Researcher: How does a minibinder grip a helical surface where exposed carboxylates lie beside small hydrophobic patches? The target is an Actinomycetota pyridoxal phosphate homeostasis protein.

Target: MSTPPTTPTGPVERLRTLRDQVDAAAVASGRTAGDVQILLATKTIAPPVIRAALAAGFDLIGENRVQEVVAKADDLADLPHRTHLIGHLQSNKVNAVLDHVDCVQTIDSAGLAGRLDRRCETLGRTLDVMIQVNVSGEDSKSGVAPHEVDDLVDAVVALERLRLVGFMTIGLRSDDRSAVRAGYADLAAIRDRVVGSRTPGAADAGHLSMGMSGDWADAVAEGATMIRVGSAVFGARPPVA

Starting binder: LKNVSPDMEFKSREDAYRRLSRGKREDVKDIEDPEDRAIFYGFKRRVMRLIVLFEGTDEELFREIKEEFREYDREIAAR

Co-folded model of the target and the binder:
Amino acid sequence: MSTPPTTPTGPVERLRTLRDQVDAAAVASGRTAGDVQILLATKTIAPPVIRAALAAGFDLIGENRVQEVVAKADDLADLPHRTHLIGHLQSNKVNAVLDHVDCVQTIDSAGLAGRLDRRCETLGRTLDVMIQVNVSGEDSKSGVAPHEVDDLVDAVVALERLRLVGFMTIGLRSDDRSAVRAGYADLAAIRDRVVGSRTPGAADAGHLSMGMSGDWADAVAEGATMIRVGSAVFGARPPVA
Amino acid sequence: LKNVSPDMEFKSREDAYRRLSRGKREDVKDIEDPEDRAIFYGFKRRVMRLIVLFEGTDEELFREIKEEFREYDREIAAR
Repeated sequence: MSTPPTTPTGPVERLRTLRDQVDAAAVASGRTAGDVQILLATKTIAPPVIRAALAAGFDLIGENRVQEVVAKADDLADLPHRTHLIGHLQSNKVNAVLDHVDCVQTIDSAGLAGRLDRRCETLGRTLDVMIQVNVSGEDSKSGVAPHEVDDLVDAVVALERLRLVGFMTIGLRSDDRSAVRAGYADLAAIRDRVVGSRTPGAADAGHLSMGMSGDWADAVAEGATMIRVGSAVFGARPPVA
Repeated sequence: LKNVSPDMEFKSREDAYRRLSRGKREDVKDIEDPEDRAIFYGFKRRVMRLIVLFEGTDEELFREIKEEFREYDREIAAR
């Protein structure tokens, strides 16, 4: 018996509710409805569930692992969508991912940026990128330290095939809302400083990819232009198999 | 440029990256003329491209960086 080709109920309705809530939060922060993009974090989510969201018009997805990007690509190819890589990109996976993504949000070194640029040159394409910043102060978290951002911006904007479109953070995991919001405010301040610096190639780096299922409202209040949600839409992730 | 010079010795590619990025930010504060700033930014971009993209030994890279400093000095001197 094959899995039926039905659109799962629940996730699409939760997405419509979330869209309304995010729009209300954007307006409350002095912005316009629609100013905040919703990126679906689809790690561990099967293609039929993703397809239902795409068909409903929620066409921005993010994957943590290159293997999942590649594995799902054929099943999603007939529906218009954008795919971002939102997890750590190992240098040896660069070739496999570049046919399948529109943006890499996780640039954390000049070396990775250079490898992406070289491969983009070979492919005859450009690639949108975001610099990932560790605003939590925890050494175990991904992203460059805030004091290293300007150096990495300089490296990225020197490369001809990459377009720096913004900054990304995972942020602090804490019940202390004030501390969580301070981290998001720090990323916004970094974006403002970089855009305002008039560095050639950095003027359009306006995106702030921050805020996840547990704290996206705080991130929107601090200026997020994109939130990354999984469990708020798909529920708790099921165990494999 | 006060913080970087062609006589600098670099310990590694990472050392060159850090020192040139920091020197750029300090040196740009002292450049008021727009044409001189453009020459400086062009120089900085060329050096950063070398650091990020160069496919050779660190010794070969450092020689190329030193030549970029000399070219920058010639461009400024011709002003």

Modeller: It has to offset the cost of stripping water from charged groups while fitting the nonpolar surface between them. All structures and outcomes here are computed, and none is confirmed by experiment.

Researcher: The first step is R45Y/L53W in the binder. What happens?

Modeller: A large predicted loss. In the starting design, R45 on helix 2 pairs with target E160, while L53 rests against target G114, R118 and L159. The variant has no reliable placement. Tyrosine gives up the charge and tryptophan may be too bulky, so either could be responsible.

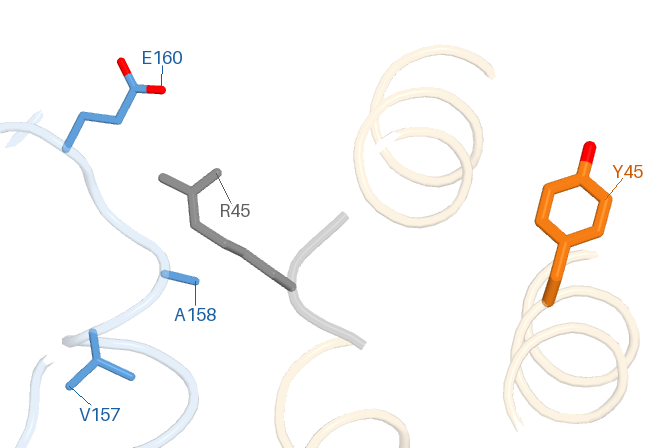
R45Y overlaid on the earlier pose near target V157, A158 and E160, with the old side chain gray, the new orange and target residues blue. Dashes in these pictures mark polar contacts in a single prediction; the text counts only contacts that most of the models share.

Researcher: What about E32S/R49K?

Modeller: It is predicted to bind better and becomes the baseline. Lysine keeps position 49's salt bridge to target E160 but gives up arginine's contacts with A158. Loop position 32 makes no lasting contact either way. Binder S21 gains hydrogen bonds to target D151 and D154, while binder R18 loses target E148. The interface may settle differently, but neither substitution can take sole credit.

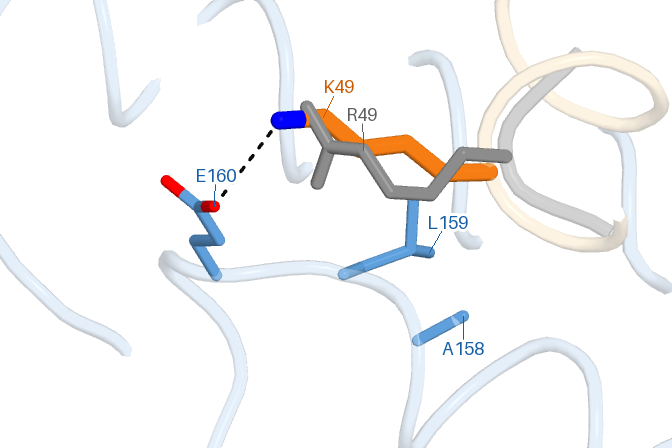
R49K beside target A158, L159 and E160.

Researcher: And R13K/E35K?

Modeller: That ranks lower. Neither position, on helices 1 and 2 respectively, steadily touches the target before or after, so contacts don't explain it.

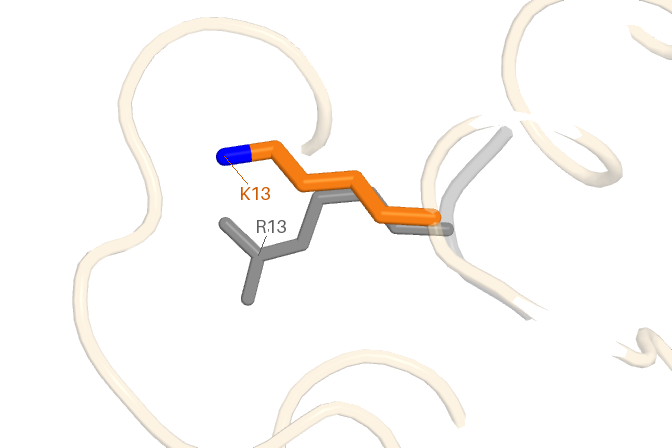
R13K, with no target residue close enough to draw.

Researcher: How does K49E/V52S fare?

Modeller: The modelled interface deteriorates sharply, leaving no trustworthy pose. Glutamate would face target E160 with a like charge. Serine would put a hydroxyl where binder V52 meets the hydrophobic patch of target A110, A155 and L159. Both are plausible costs.

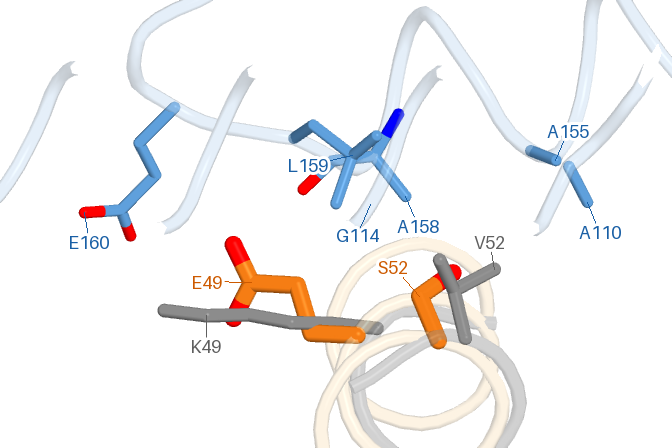
K49E/V52S overlaid on the earlier pose near target A110, A155, L159 and E160.

Researcher: What does Y41F/L53A do?

Modeller: It ranks far lower, and its placement is uncertain. Binder Y41, on helix 2, lies against target P200, and phenylalanine keeps the ring but drops the hydroxyl. Alanine removes most of the side chain that reaches target G114, R118 and L159, perhaps leaving a gap.

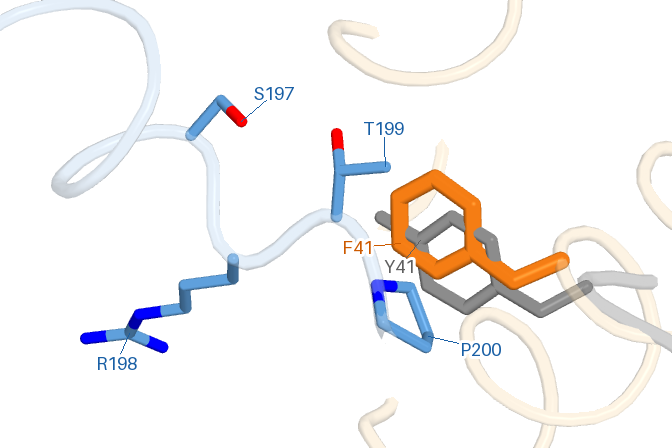
Y41F beside target S197, R198, T199 and P200.

Researcher: Suppose we make K24F/E71R.

Modeller: That brings a large predicted gain and is carried forward as the baseline. Neither position 24 on helix 1 nor 71 on helix 3 holds a steady target contact, before or after. Binder R18, however, now forms salt bridges with target E148 and D151. The effect may be indirect, through the binder's helix packing or charge distribution.

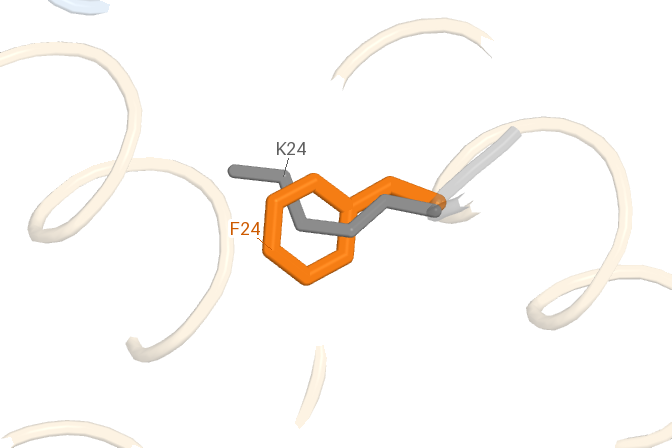
K24F, with no target residue near enough to show.

Researcher: What comes of R25Y/L53Q?

Modeller: It is predicted to bind much worse, with no dependable pose. In the baseline, R25 on helix 1 bridges target D151 and D154 and hydrogen-bonds to the backbone of D150. Tyrosine cannot supply that charge, and glutamine brings a polar amide to leucine's packing site.

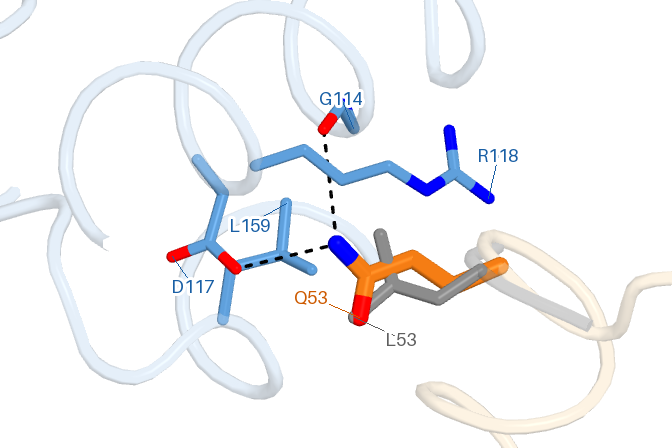
L53Q beside target G114, D117, R118 and L159.

Researcher: And R25K/F54D?

Modeller: The predicted loss is large, and the binder's position is unresolved. Lysine stays positive but lacks the broad guanidinium group that can engage several acceptors at once. Binder loop residue F54 only grazes target R118, though replacing its ring with a carboxylate might disturb the binder itself.

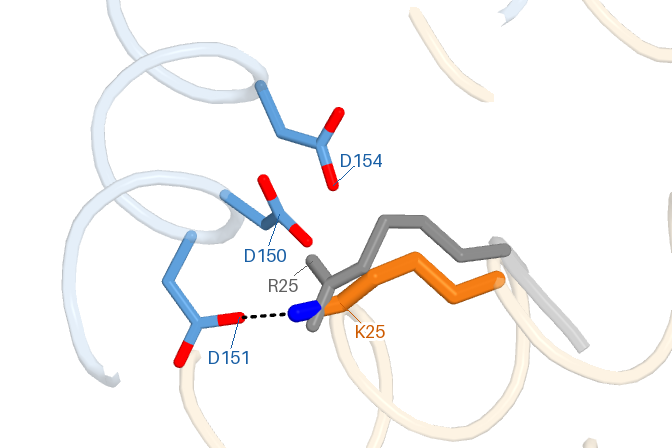
R25K beside target D150, D151 and D154.

Researcher: What if the pair is R25K/Y41A?

Modeller: This also ranks far lower, without a credible pose. Alanine removes the ring lying on target T199 and P200. R25K recurs with a different partner, which suggests that charge alone is insufficient there, although it is never tested singly.

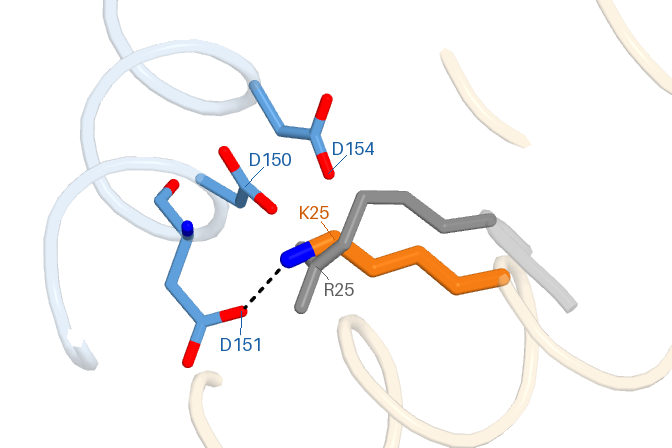
R25K near the target aspartates D150, D151 and D154.

Researcher: Where does E14M/E55D land?

Modeller: About level, so the baseline stays. Position 14 on helix 1 has no stable target contact with either residue. In the loop, the shorter aspartate loses E55's salt bridge to target R118, and binder R18's bridges disappear too. These pairings seem dispensable, perhaps because water competes well for exposed charges.

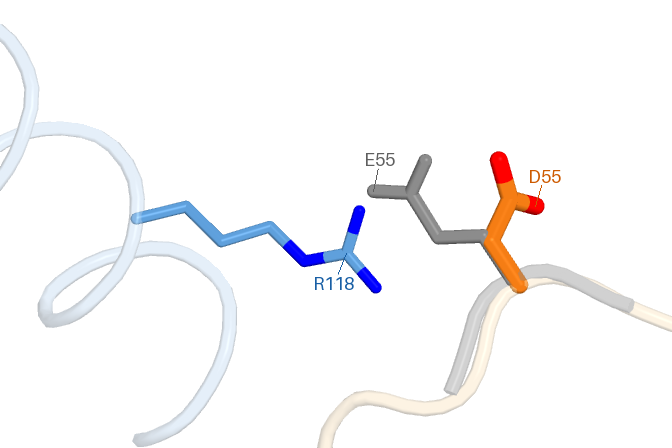
E55D beside target R118.

Researcher: What follows from F24K/K49R?

Modeller: The modelled interface deteriorates greatly. Both positions revert to their starting residues. R49 regains target A158, including its backbone, and rests against E160 without a salt bridge. Binder M48 picks up target A155, while binder R25 stops packing against D154. Position 24 still makes no steady contact, so any influence it has is probably indirect.

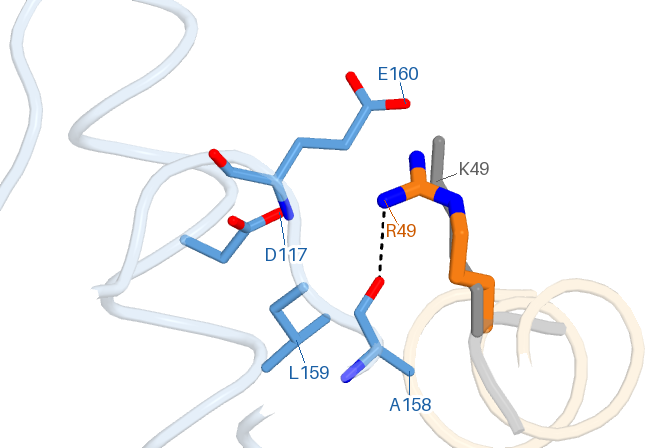
K49R beside target D117, A158, L159 and E160.

Researcher: How about Y17L/K49V?

Modeller: The ranking is essentially unchanged, and the baseline holds. Y17 on helix 1 lies against target A110 and D151 and hydrogen-bonds to the backbone of D151 and L152, whereas leucine only brushes that area. V49 trades the E160 bridge for packing against A158. Binder R18 and R45 lose their salt bridges, but R45 and M48 gain contacts with target A158, and S21 packs against D154, possibly compensating.

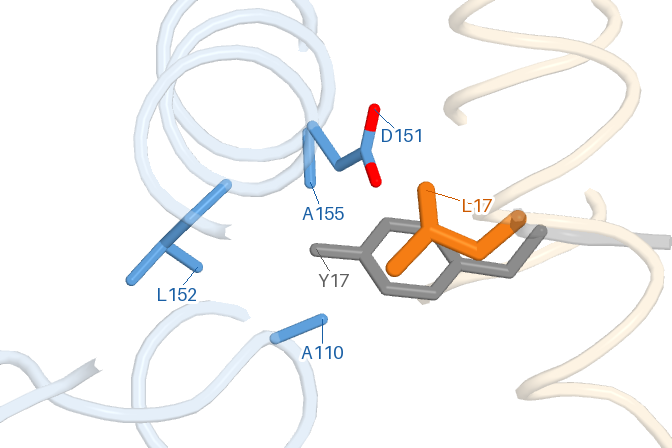
Y17L beside target A110, D151, L152 and A155.

Researcher: And Y17W/M48D?

Modeller: That is predicted to bind far worse. W17 keeps target A110 and D151 and adds A155, but loses the hydrogen bond to L152. On helix 2, M48's neutral packing against target D154 gives way to a carboxylate beside a carboxylate, making repulsion the likelier culprit. Binder K44 also stops packing against D154, and R45 loses its bridge to E160.

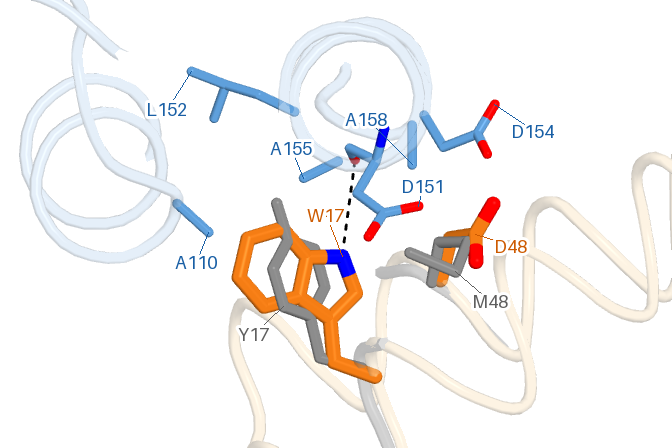
Y17W/M48D beside target A110, D151, L152, D154, A155 and A158.

Researcher: What is the result of R22K/M48E?

Modeller: A steep predicted loss, with no convincing placement. R22 on helix 1 has only a glancing contact with target D151, and lysine preserves its charge. Glutamate would again bring an acid near target D154, consistent with the repulsion inferred for aspartate.

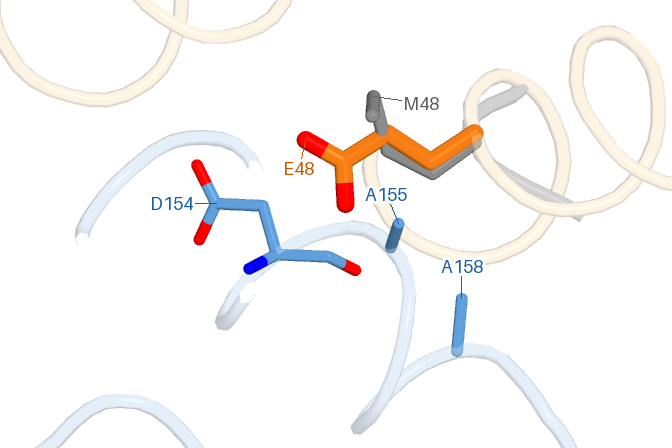
M48E overlaid on the earlier pose near target D154, A155 and A158.

Researcher: How does Y17W/L53F compare?

Modeller: It ranks far below the baseline and finds no reliable pose. Phenylalanine is hydrophobic, but its rigid ring may not fit where leucine meets target G114, R118 and L159. Tryptophan at 17 also appeared in an earlier large loss, so the blame cannot be assigned.

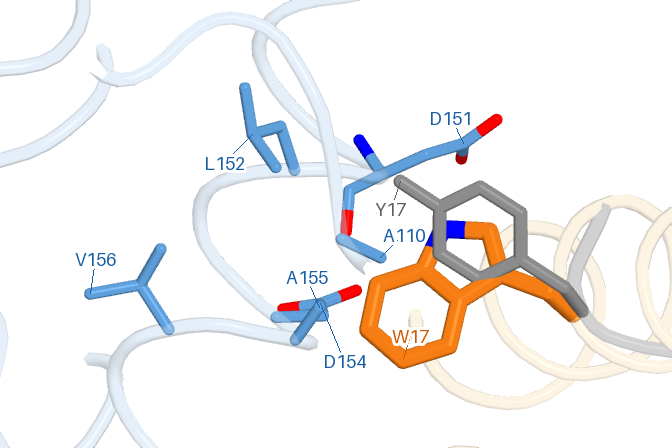
Y17W overlaid on the earlier pose near target A110, D151, L152 and A155.

Researcher: And K49R/E55D?

Modeller: There is no appreciable predicted change, and the baseline remains. Arginine keeps the bridge to target E160, while D55 again lets go of target R118. Since R49 is tolerated here, the loss with F24K/K49R more likely reflects removing F24.

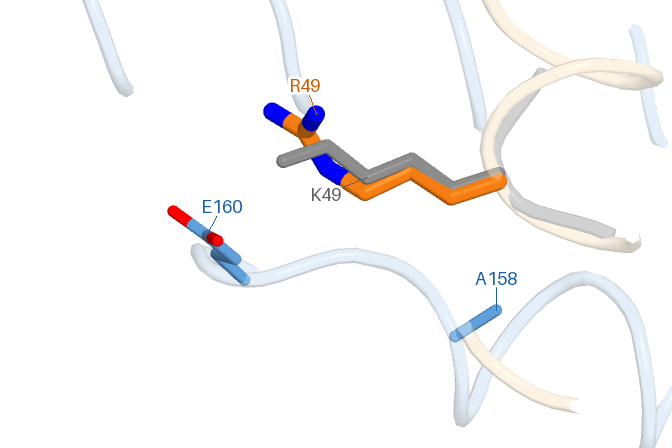
K49R beside target A158 and E160.

Researcher: Which design comes out best overall?

Modeller: The one carrying K24F/E32S/R49K/E71R, which ranks far above the start and has a confidently predicted interface.

Final binder: LKNVSPDMEFKSREDAYRRLSRGFREDVKDISDPEDRAIFYGFKRRVMKLIVLFEGTDEELFREIKEEFRRYDREIAAR

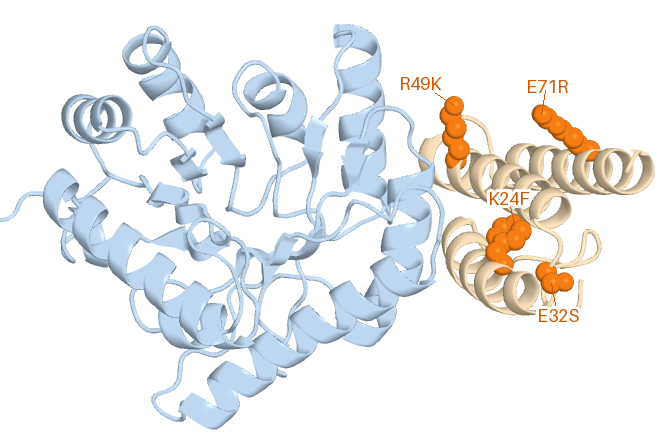
The final complex, with the target pale blue, the binder pale orange and side chains that differ from the start as orange spheres.

Researcher: So what does this target want from a binder?

Modeller: The predictions favor positive and hydrogen-bonding groups facing target D150, D151 and D154, with aliphatic packing alongside. Because substitutions come in pairs, individual preferences are inferences.

At the acidic patch, they favor binder arginine at 25, supported by S21 and K44, and neutral methionine at 48. For packing, they favor valine at 52 against target A110, A155 and L159, and leucine at 53 against G114, R118 and L159. Binder Y41 covers target T199 and P200, and R45 pairs with E160. F24 seems worth keeping despite having no steady target contact.

There is more freedom at binder position 49, where lysine, arginine and valine all appear in comparably ranked designs. Position 17 accepts tyrosine or, alongside V49, leucine, and the salt bridges from R18 and E55 appear optional. The predictions argue against acids at 48 or 49, serine at 52, tryptophan at 17, and replacing R25, Y41 or L53, even with similar side chains.